The target was a HEPN domain-containing protein from Sulfolobales, possibly a single domain of it: MSFLKDRAEEFLDNARYDLSKGYYNLTLFNVEQFIQLYAKYILYLKSGDYPKTHNILDLLKNVQLLYGDRCDIKDFINKNRDFLYVIYFSYTQGRYFGTQFSKEDAERSINVAELFRDIGRCLIT

The starting design was a 63-residue minibinder: MDEIERRVVDMMEKYGLPEHRIGEVVVRAARTMRANGTSSNSPDNSIFMDAVEEATKQIVAAQ

Co-folded model of the target and the binder:
């Protein structure tokens, strides 16, 4: 199961590279992949399984339900719910997402990913 | 197709907005959610879907 964590970290590294190259839509795409896999990883650590969905809103809700309201997970979800929908739809539409994201959008997506990683580390400790 | 994707496409179709404009709808919906403040205890996607409907109407009205 460490492959979920390892693969998630690779996606975050790719997102950081995409940001540095000005590939802002790709940044959000790879951030979604990171959140999806890292959420599945930490759900697996607690329950030995994870939902087979790609919907990060559902995965994050399951993280909160399973781990409880610890490490600011509830606040993280509530403060970022609007943007998490944007991140999710950027993934589902892929290159067909017709909106060009700004550098600020991409930077925010990286910050959201890194905050979730810190929260996840806290939850599993 | 995921349920929330289908709901968004269905809402857009109700107002005659073609599916390829889904990105514009979602981004505008998110801006509305942020401006109105997000309910921390929403049990489903209702706040998002309300914002999607409003965004769809606004885009159609601007055409």
């Amino acid at each position: 199961m460490s492959f979920l964590k390892d693969r998630a970290e690779e996606f975050l590294d790719n997102a950081r590279y995409d940001l540095s190259k000005g590939y802002y839509n790709l940044t959000l795409f790879n951030v979604e992949q990171f959140i999806q896999l890292y959420a599945k990883y930490i759900l697996y650590l607690k329950s030995g399984d994870y939902p087979k969905t790609h919907n990060i809103l559902d995965l994050l809700k399951n993280v909160q339900l399973l781990y409880g309201d610890r490490c600011d997970i509830k606040d993280f979800i509530n403060k970022n719910r609007d943007f998490l929908y944007v991140i999710y739809f950027s993934y589902t539409q892929g290159r067909y997402f017709g909106t060009q994201f700004s550098k600020e959008d991409a930077e925010r997506s990286i910050n959201v990913a890194e905050l979730f990683r810190d929260i996840g580390r806290c939850l599993i400790t | 197709m995921d349920e929330i994707e289908r709901r968004v496409v269905d809402m857009m179709e109700k107002y005659g907005l073609p599916e390829h404009r889904i990105g514009e709808v979602v981004v505008r919906a998110a801006r509305t959610m942020r401006a109105n403040g997000t309910s921390s205890n929403s049990p489903d996607n209702s706040i998002f879907m309300d914002a999607v409907e409003e965004a769809t109407k606004q885009i159609v009205a601007a055409q």

The site was mostly helical. Target Tyr85, Val86 and Phe89 formed a hydrophobic patch, with polar Thr92 and Gln93 on one side and charged Arg81 and Asp82 on the other. All three binder helices reached the patch, converging on Phe89. Every structure and binding effect described here was inferred by computation rather than observed. Each step was made on the best design up to that point, which I call the reference.

Step 1 changed binder Gly23 to Leu in helix 2, where the glycine had only grazed target Phe97 and Thr99. Predicted binding went up against the starting design. The leucine packed against target Phe89, Gln93 and Thr99, while binder Glu19, His20 and Ile22 gained contact with target Tyr96. It probably filled space that glycine left empty, and leucine's greater preference for helices may also have helped. This variant became the reference.

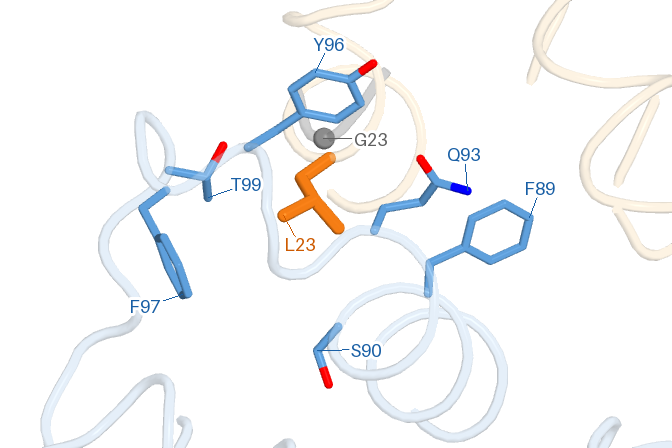
Gly23 to Leu, with the old residue in gray, the new one in orange, and target residues including Phe89, Gln93, Tyr96 and Thr99 in blue. Only one of the repeated predictions is pictured each time, with dashes for its possible hydrogen bonds; only those that persist from model to model count as bonds in the text.

Step 2 tried Val26 to Ile, at a helix 2 position resting on target Val86 and Phe89. With this mutation, modelled binding suffered, and valine stayed. Isoleucine touched the same residues, so the contacts alone did not explain the drop. One possibility is that the space was already filled and the extra methyl group crowded it.

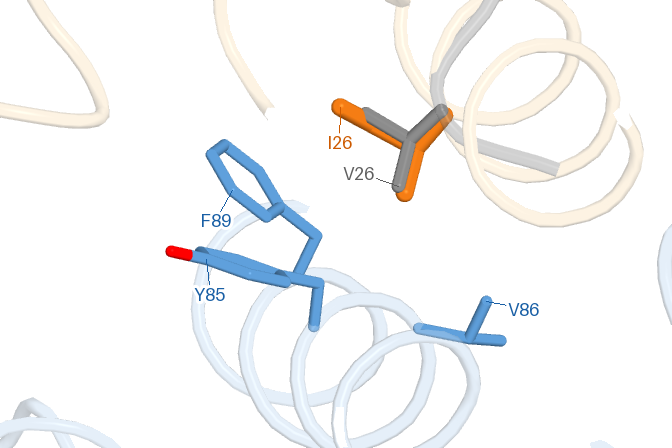
Val26 to Ile beside target Tyr85, Val86 and Phe89.

In step 3 the binder was altered by Ser39 to Tyr, in the loop after helix 2, where serine made a backbone hydrogen bond to target Arg81. Its predicted grip loosened greatly, and the mutation was dropped. No reliable bound arrangement emerged, leaving no new contacts to read. A backbone bond does not require a particular side chain, but a bulky aromatic ring may have disturbed the loop that presented it.

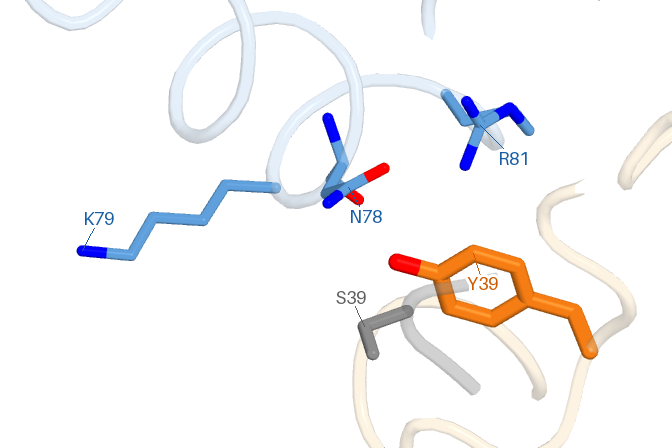
Ser39 to Tyr, overlaid on the reference pose near target Asn78, Lys79 and Arg81.

Step 4 combined Ile22 to Asn, Leu23 to Val and Asn41 to Ser. In helix 2, Ile22 and Leu23 both lay against target Phe89 and Gln93, reaching Tyr96 and Thr99 respectively, while the binder's loop residue Asn41 just brushed target Arg81. Computed binding deteriorated sharply versus the reference, which was retained. The variant could not be placed with confidence. Making one hydrophobic contact polar and shortening its neighbor plausibly uncovered Phe89, although the effects could not be separated.

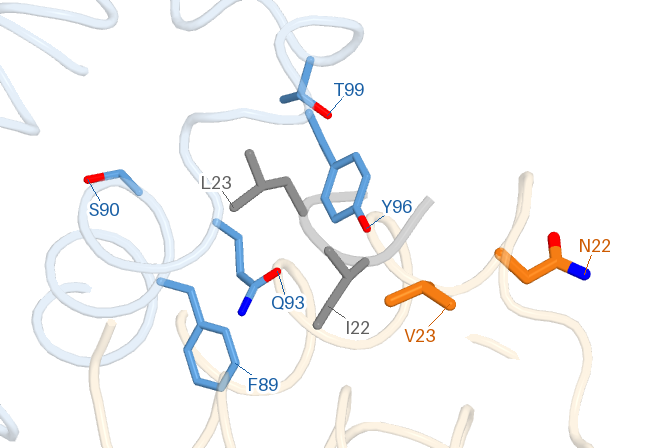
Ile22 to Asn and Leu23 to Val, superimposed on the reference pose with target Phe89, Gln93, Tyr96 and Thr99.

Step 5 made three loop mutations: Glu19 to Leu, Ser40 to Gly and Asn41 to Asp. Glu19 had a salt bridge to target Arg95 and both hydrogen bonded to and leaned on Tyr96, whereas the other two hardly reached target Arg81. Predicted binding rose, and all three were carried forward. Leu19 kept the Tyr96 packing but lost the polar interactions, Gly40 made a backbone hydrogen bond to Arg81, and Asp41 remained at the fringe of that arginine. Glycine may have let the loop settle closer, but a net gain did not mean that each mutation helped.

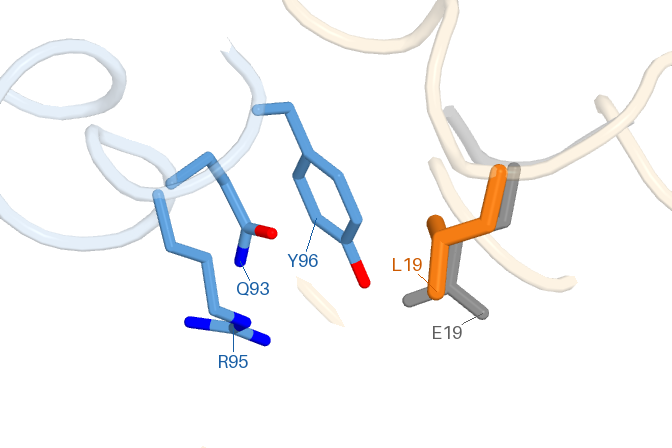
Glu19 to Leu with target Gln93, Arg95 and Tyr96.

Step 6 brought together Asp2 to Leu, Val26 to Ile and Asp41 to Glu. Near the binder's N-terminus, Asp2 touched and hydrogen bonded to target Asn55, close to the like charge of Asp58. Val26 sat on target Val86 and Phe89, and Asp41 grazed Arg81. Here modelled binding suffered badly, and nothing was kept. Leu2 found no stable partner, Ile26 had valine's contacts, and Glu41 only skimmed target Asn78 and Arg81. Ile26 had been unfavorable alone, and losing the Asn55 bond may have added to the cost.

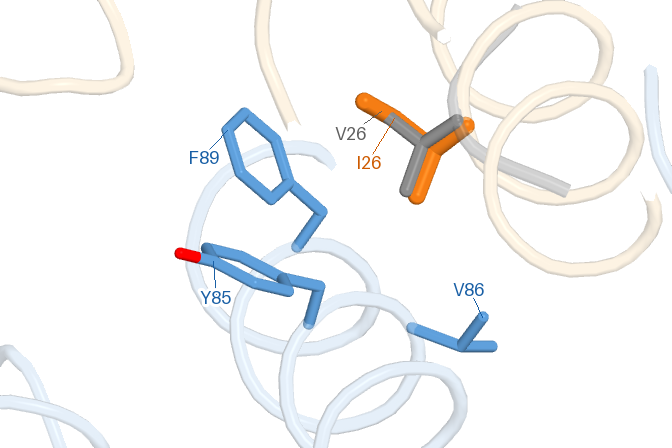
The Val26 to Ile mutation of step 6, facing target Tyr85, Val86 and Phe89.

Step 7 altered the binder by Val27 to Met, Arg34 to Lys and Phe48 to Val. On helix 2, Val27 touched target Phe101, while Arg34 formed a salt bridge with Asp82 and a hydrogen bond to the Lys79 backbone, despite target Arg108 nearby. Phe48, on helix 3, covered target Tyr85 and Phe89. The expected grip became far looser, so the reference stood. With no trustworthy complex to inspect, I could only suspect the loss of the aromatic ring or of arginine's broad hydrogen-bonding group.

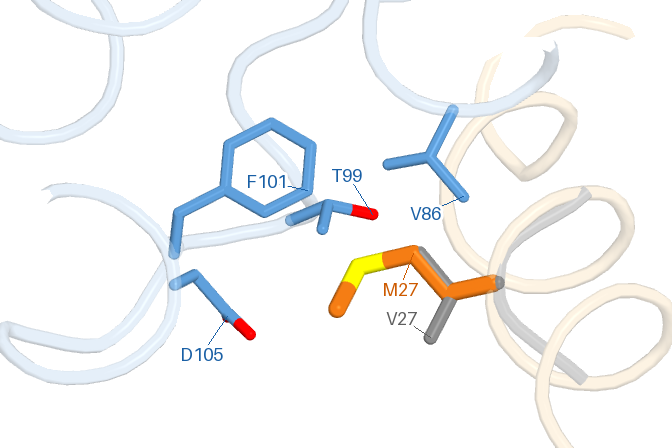
Val27 to Met, laid onto the reference pose near target Val86, Thr99, Phe101 and Asp105.

Step 8 paired His20 to Phe with Val26 to Arg. His20, in the loop before helix 2, leaned on target Tyr96, and Val26 on target Val86 and Phe89. Computed binding deteriorated steeply, and the pair was discarded. The bound position was uncertain. A long, charged side chain aimed at a hydrophobic patch seemed the likelier problem, though neither mutation was tested alone.

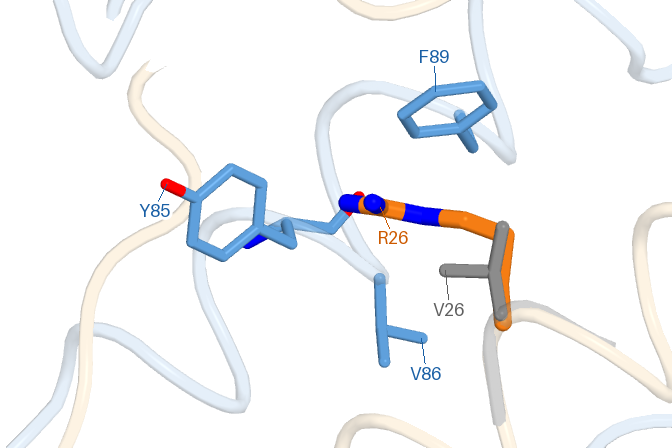
Val26 to Arg, overlaid on the reference pose with target Tyr85, Val86 and Phe89.

Step 9 introduced Ile4 to Leu, His20 to Leu and Ser39 to Glu. Ile4, in helix 1, contacted target Tyr88 and Phe89, and His20 contacted Tyr96. Ser39 by now rested on target Asn78 as well as making its backbone bond to Arg81. Predicted binding fell far below the reference, which stayed in place. No dependable structure showed why. Reshaped packing near Phe89 or a new negative charge near target Asp82 could each have contributed.

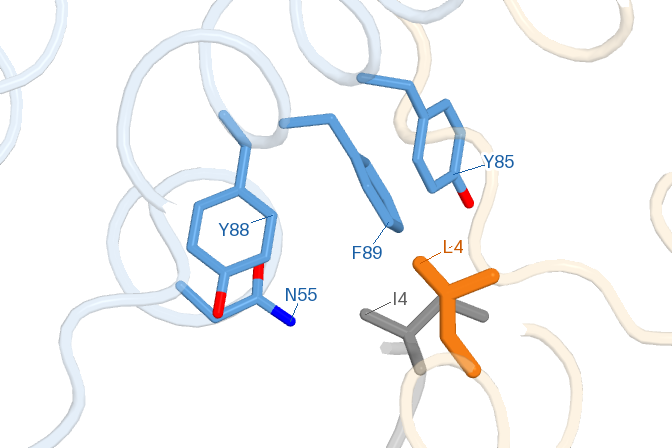
Ile4 to Leu, superimposed on the reference pose beside target Asn55, Tyr85, Tyr88 and Phe89.

Step 10 made the single mutation Ser39 to Leu, replacing the same loop serine next to target Asn78 and Arg81. Modelled binding suffered heavily, and serine was retained. The variant had no well-defined position on the target, so contacts offered no explanation for the poor showing of leucine in this particular sequence.

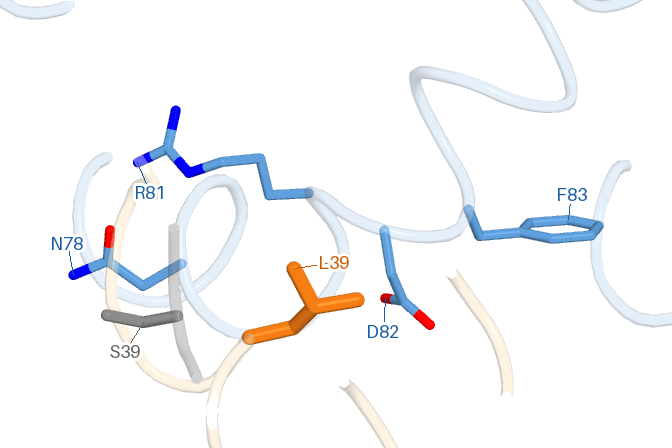
Ser39 to Leu, laid onto the reference pose with target Asn78, Arg81, Asp82 and Phe83.

In step 11 the binder received Phe48 to Tyr, at the helix 3 ring that lay across target Tyr85 and Phe89. Its predicted hold weakened greatly, and the mutation was rejected. Tyr48 still touched Tyr85 but no longer Phe89, and binder Ile4 lost its Phe89 contact too. Burying a hydroxyl without a partner is costly, so the ring may have shifted to accommodate it and disturbed the surrounding packing.

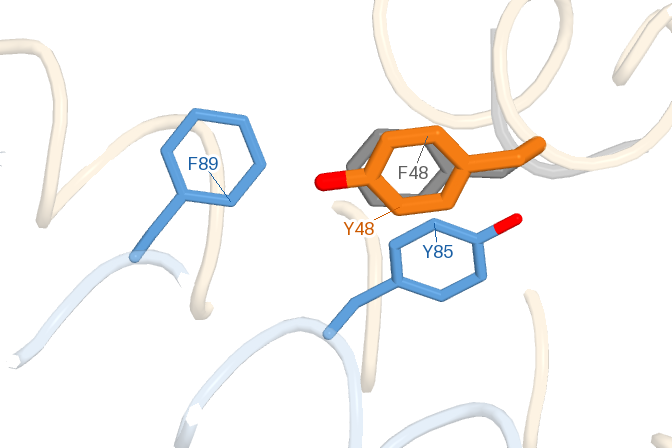
Phe48 to Tyr against target Tyr85 and Phe89.

Step 12 combined Leu19 to Glu with Ser39 to Leu. Leu19 had rested on target Tyr96, and Ser39 on Asn78, with its backbone bond to Arg81. Computed binding improved over the reference, and both mutations were carried forward. Glu19 regained the salt bridge to target Arg95 while staying on Tyr96, and Leu39 kept the backbone bond and packed against target Asp82. Elsewhere, binder Met33 gained contact with Arg81 and binder Asp41 formed a salt bridge to it, though Ile4 came away from Phe89.

This variant differed from that of step 10 only at position 19, so with Leu39 present, glutamate was strongly preferred there. Its charge pair may have helped fix the binder's orientation. Whether Leu39 itself added anything remained open.

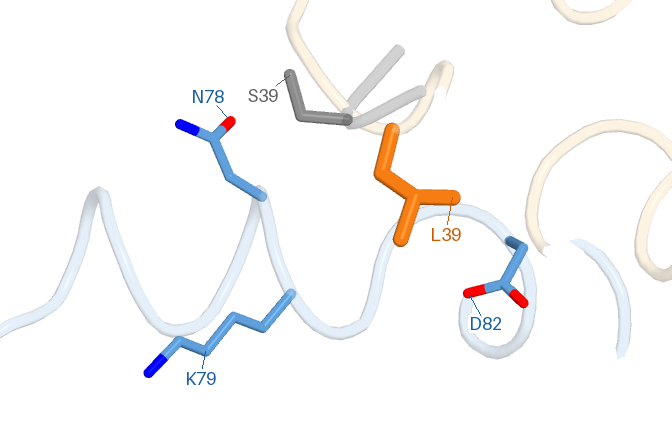
Ser39 to Leu with target Asn78, Lys79 and Asp82.

Step 13 tried Val26 to Gln and Leu39 to Trp. Val26 sat on target Val86 and Phe89, while Leu39 touched Asp82 and made the backbone bond to Arg81. Predicted binding dropped a long way, and neither mutation was kept. The complex could not be modelled with confidence. A polar amide on the hydrophobic patch and an oversized ring in the loop were both plausible causes, the latter echoing tyrosine in step 3.

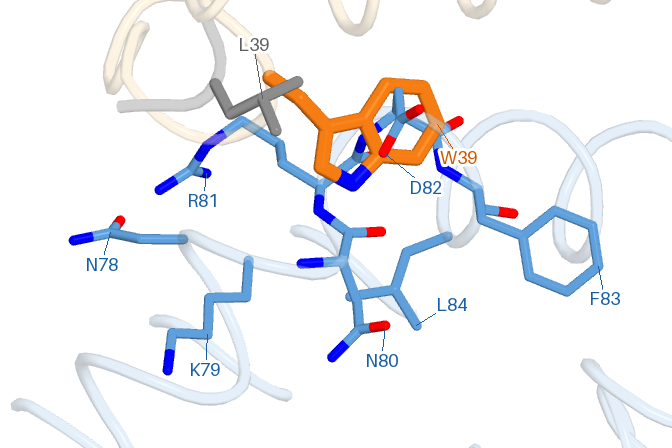
Leu39 to Trp, overlaid on the reference pose along target Asn78 through Leu84.

Step 14 paired Ala30 to His with Asp41 to Asn. Ala30, in helix 2, lay against target Asp82, and Asp41 formed salt bridges with target Lys61 and Arg81. For this pair, modelled binding suffered severely, leaving the reference unchanged. His30 hydrogen bonded to Asp82 and touched target Phe83 and Val86, while Asn41 merely brushed Asn78. Binder Asp2 and Ile4 picked up target Asn55 and Tyr85, and binder Arg31 paired with target Asp105. However, Met33 lost target Arg81 and Tyr85, and Arg34 lost its bond to the Lys79 backbone. The larger histidine may have displaced helix 2, and the new contacts apparently did not repay the lost packing and salt bridges.

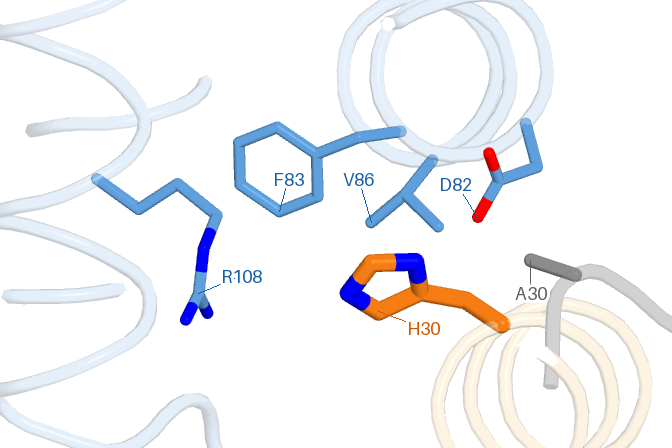
Ala30 to His among target Asp82, Phe83, Val86 and Arg108.

Step 15 altered the binder by Glu5 to Asn, Met33 to Arg and Gly40 to Tyr. From helix 1, Glu5 lay against target Phe89 and Thr92 and hydrogen bonded to Thr92 and Gln93. Met33 spanned target Arg81, Asp82 and Tyr85, and Gly40 made a backbone bond to Arg81. The expected grip slackened greatly, and the set was dropped. No credible binding geometry emerged. Asparagine may have been too short, arginine repelled by Arg81, or tyrosine unsuited to the loop's shape, but none could be singled out.

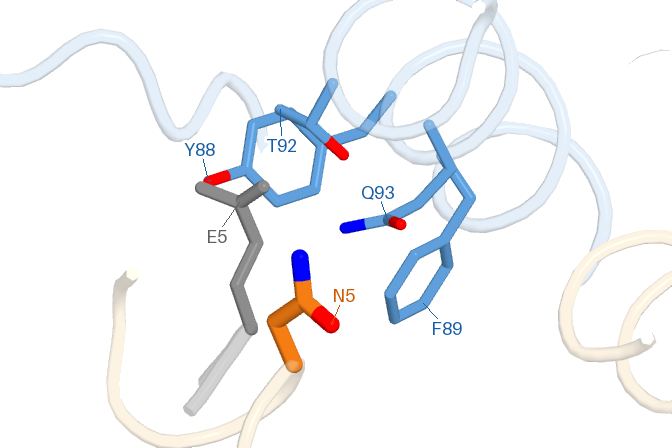
Glu5 to Asn with target Tyr88, Phe89, Thr92 and Gln93.

Step 16 combined Glu19 to Leu, Arg34 to Asn and Gly40 to Glu. Glu19 had engaged target Arg95 and Tyr96, Arg34 had held Asp82 and the Lys79 backbone, and Gly40 had bonded to Arg81. Computed binding deteriorated drastically, and the reference held. The binder's placement was unresolved. Step 10 had already shown a similar fall with Leu19 and Leu39 together, so this result said little about the other two mutations.

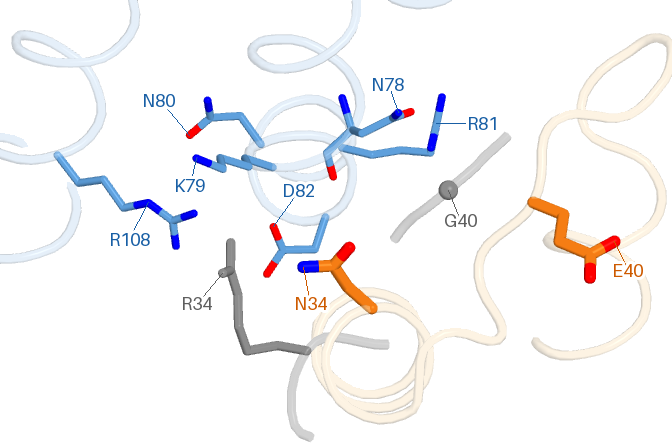
Arg34 to Asn and Gly40 to Glu, superimposed on the reference pose near target Lys79, Arg81, Asp82 and Arg108.

Step 17 made Glu19 to Met, Val26 to Trp and Ala30 to Arg. The old residues had contacted target Arg95 and Tyr96, Val86 and Phe89, and Asp82, respectively. Predicted binding was far down on the reference, and none of the mutations was carried forward. There was no reliable complex to examine. Two large side chains on a close-fitting face of helix 2 probably caused crowding, and methionine could not have replaced the salt bridge.

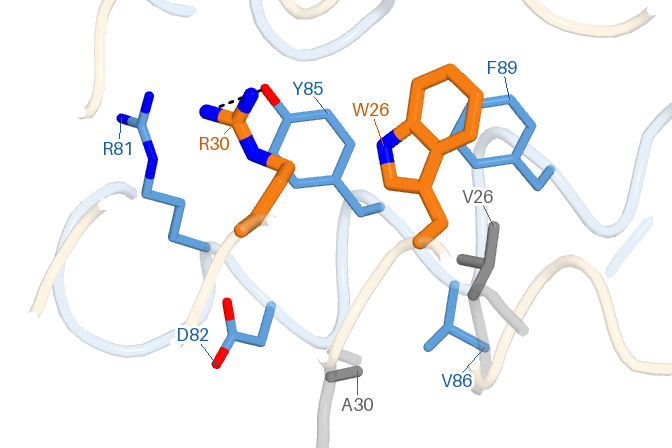
Val26 to Trp and Ala30 to Arg, laid onto the reference pose with target Asp82, Tyr85, Val86 and Phe89.

Step 18 tested Asp41 to Asn alone, at the loop position paired with target Lys61 and Arg81. Modelled binding suffered, and aspartate stayed. Asn41 only skimmed target Asn78 and Arg81, although binder Ile4 regained Phe89. Because the two side chains are nearly the same size, the lost negative charge was the most likely cause. The drop was smaller than in step 14, suggesting that His30 had carried a cost of its own.

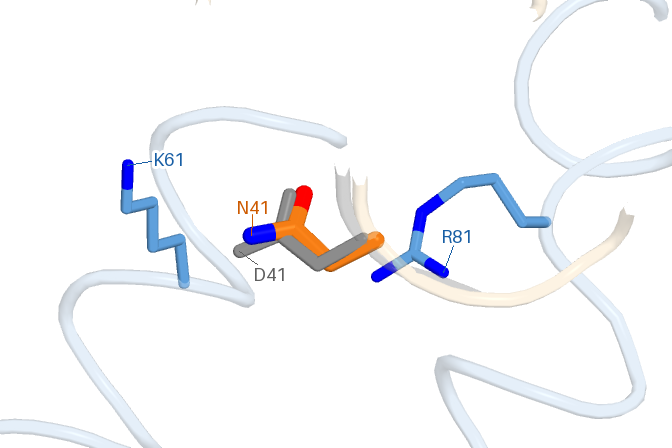
Asp41 to Asn with target Lys61 and Arg81.

The best design overall was the one from step 12: MDEIERRVVDMMEKYGLPEHRILEVVVRAARTMRANGTLGDSPDNSIFMDAVEEATKQIVAAQ

It differed from the start by Gly23 to Leu, Ser39 to Leu, Ser40 to Gly and Asn41 to Asp. Its predicted binding was far better, and its interface was modelled with confidence.

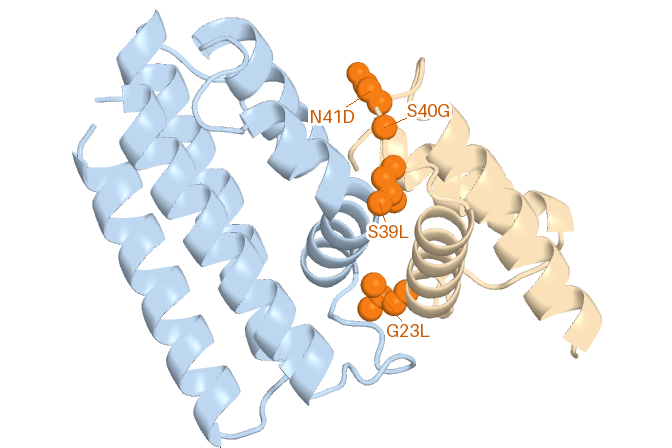
The whole final complex, with the target in pale blue, the binder in pale orange, and side chains that differ from the start as orange spheres.

Taken together, the predictions favored close hydrophobic packing around target Phe89 and its neighbors Tyr85 and Val86, supplied by binder Val8, Ile22, Leu23, Val26 and Phe48. Single mutations gave the clearest preferences: leucine over glycine at 23, valine over isoleucine at 26, and phenylalanine over tyrosine at 48. A small residue also suited position 30, facing target Asp82.

Around that core, they favored acidic side chains opposite the target's positive ones, with binder Glu19 at Arg95 and binder Asp41 at Lys61 and Arg81. The best design also kept Glu5 bonded to target Thr92 and Gln93, Met33 on Tyr85, Arg34 paired with Asp82, and backbone bonds from positions 39 and 40 to Arg81, though their separate contributions were not established. The models disfavored extra bulk at 26 and 30, a large aromatic ring at 39, and variants that put polar groups into the packing around Phe89. Leucine at 39 was favored only alongside Glu19, so those two positions were best judged together.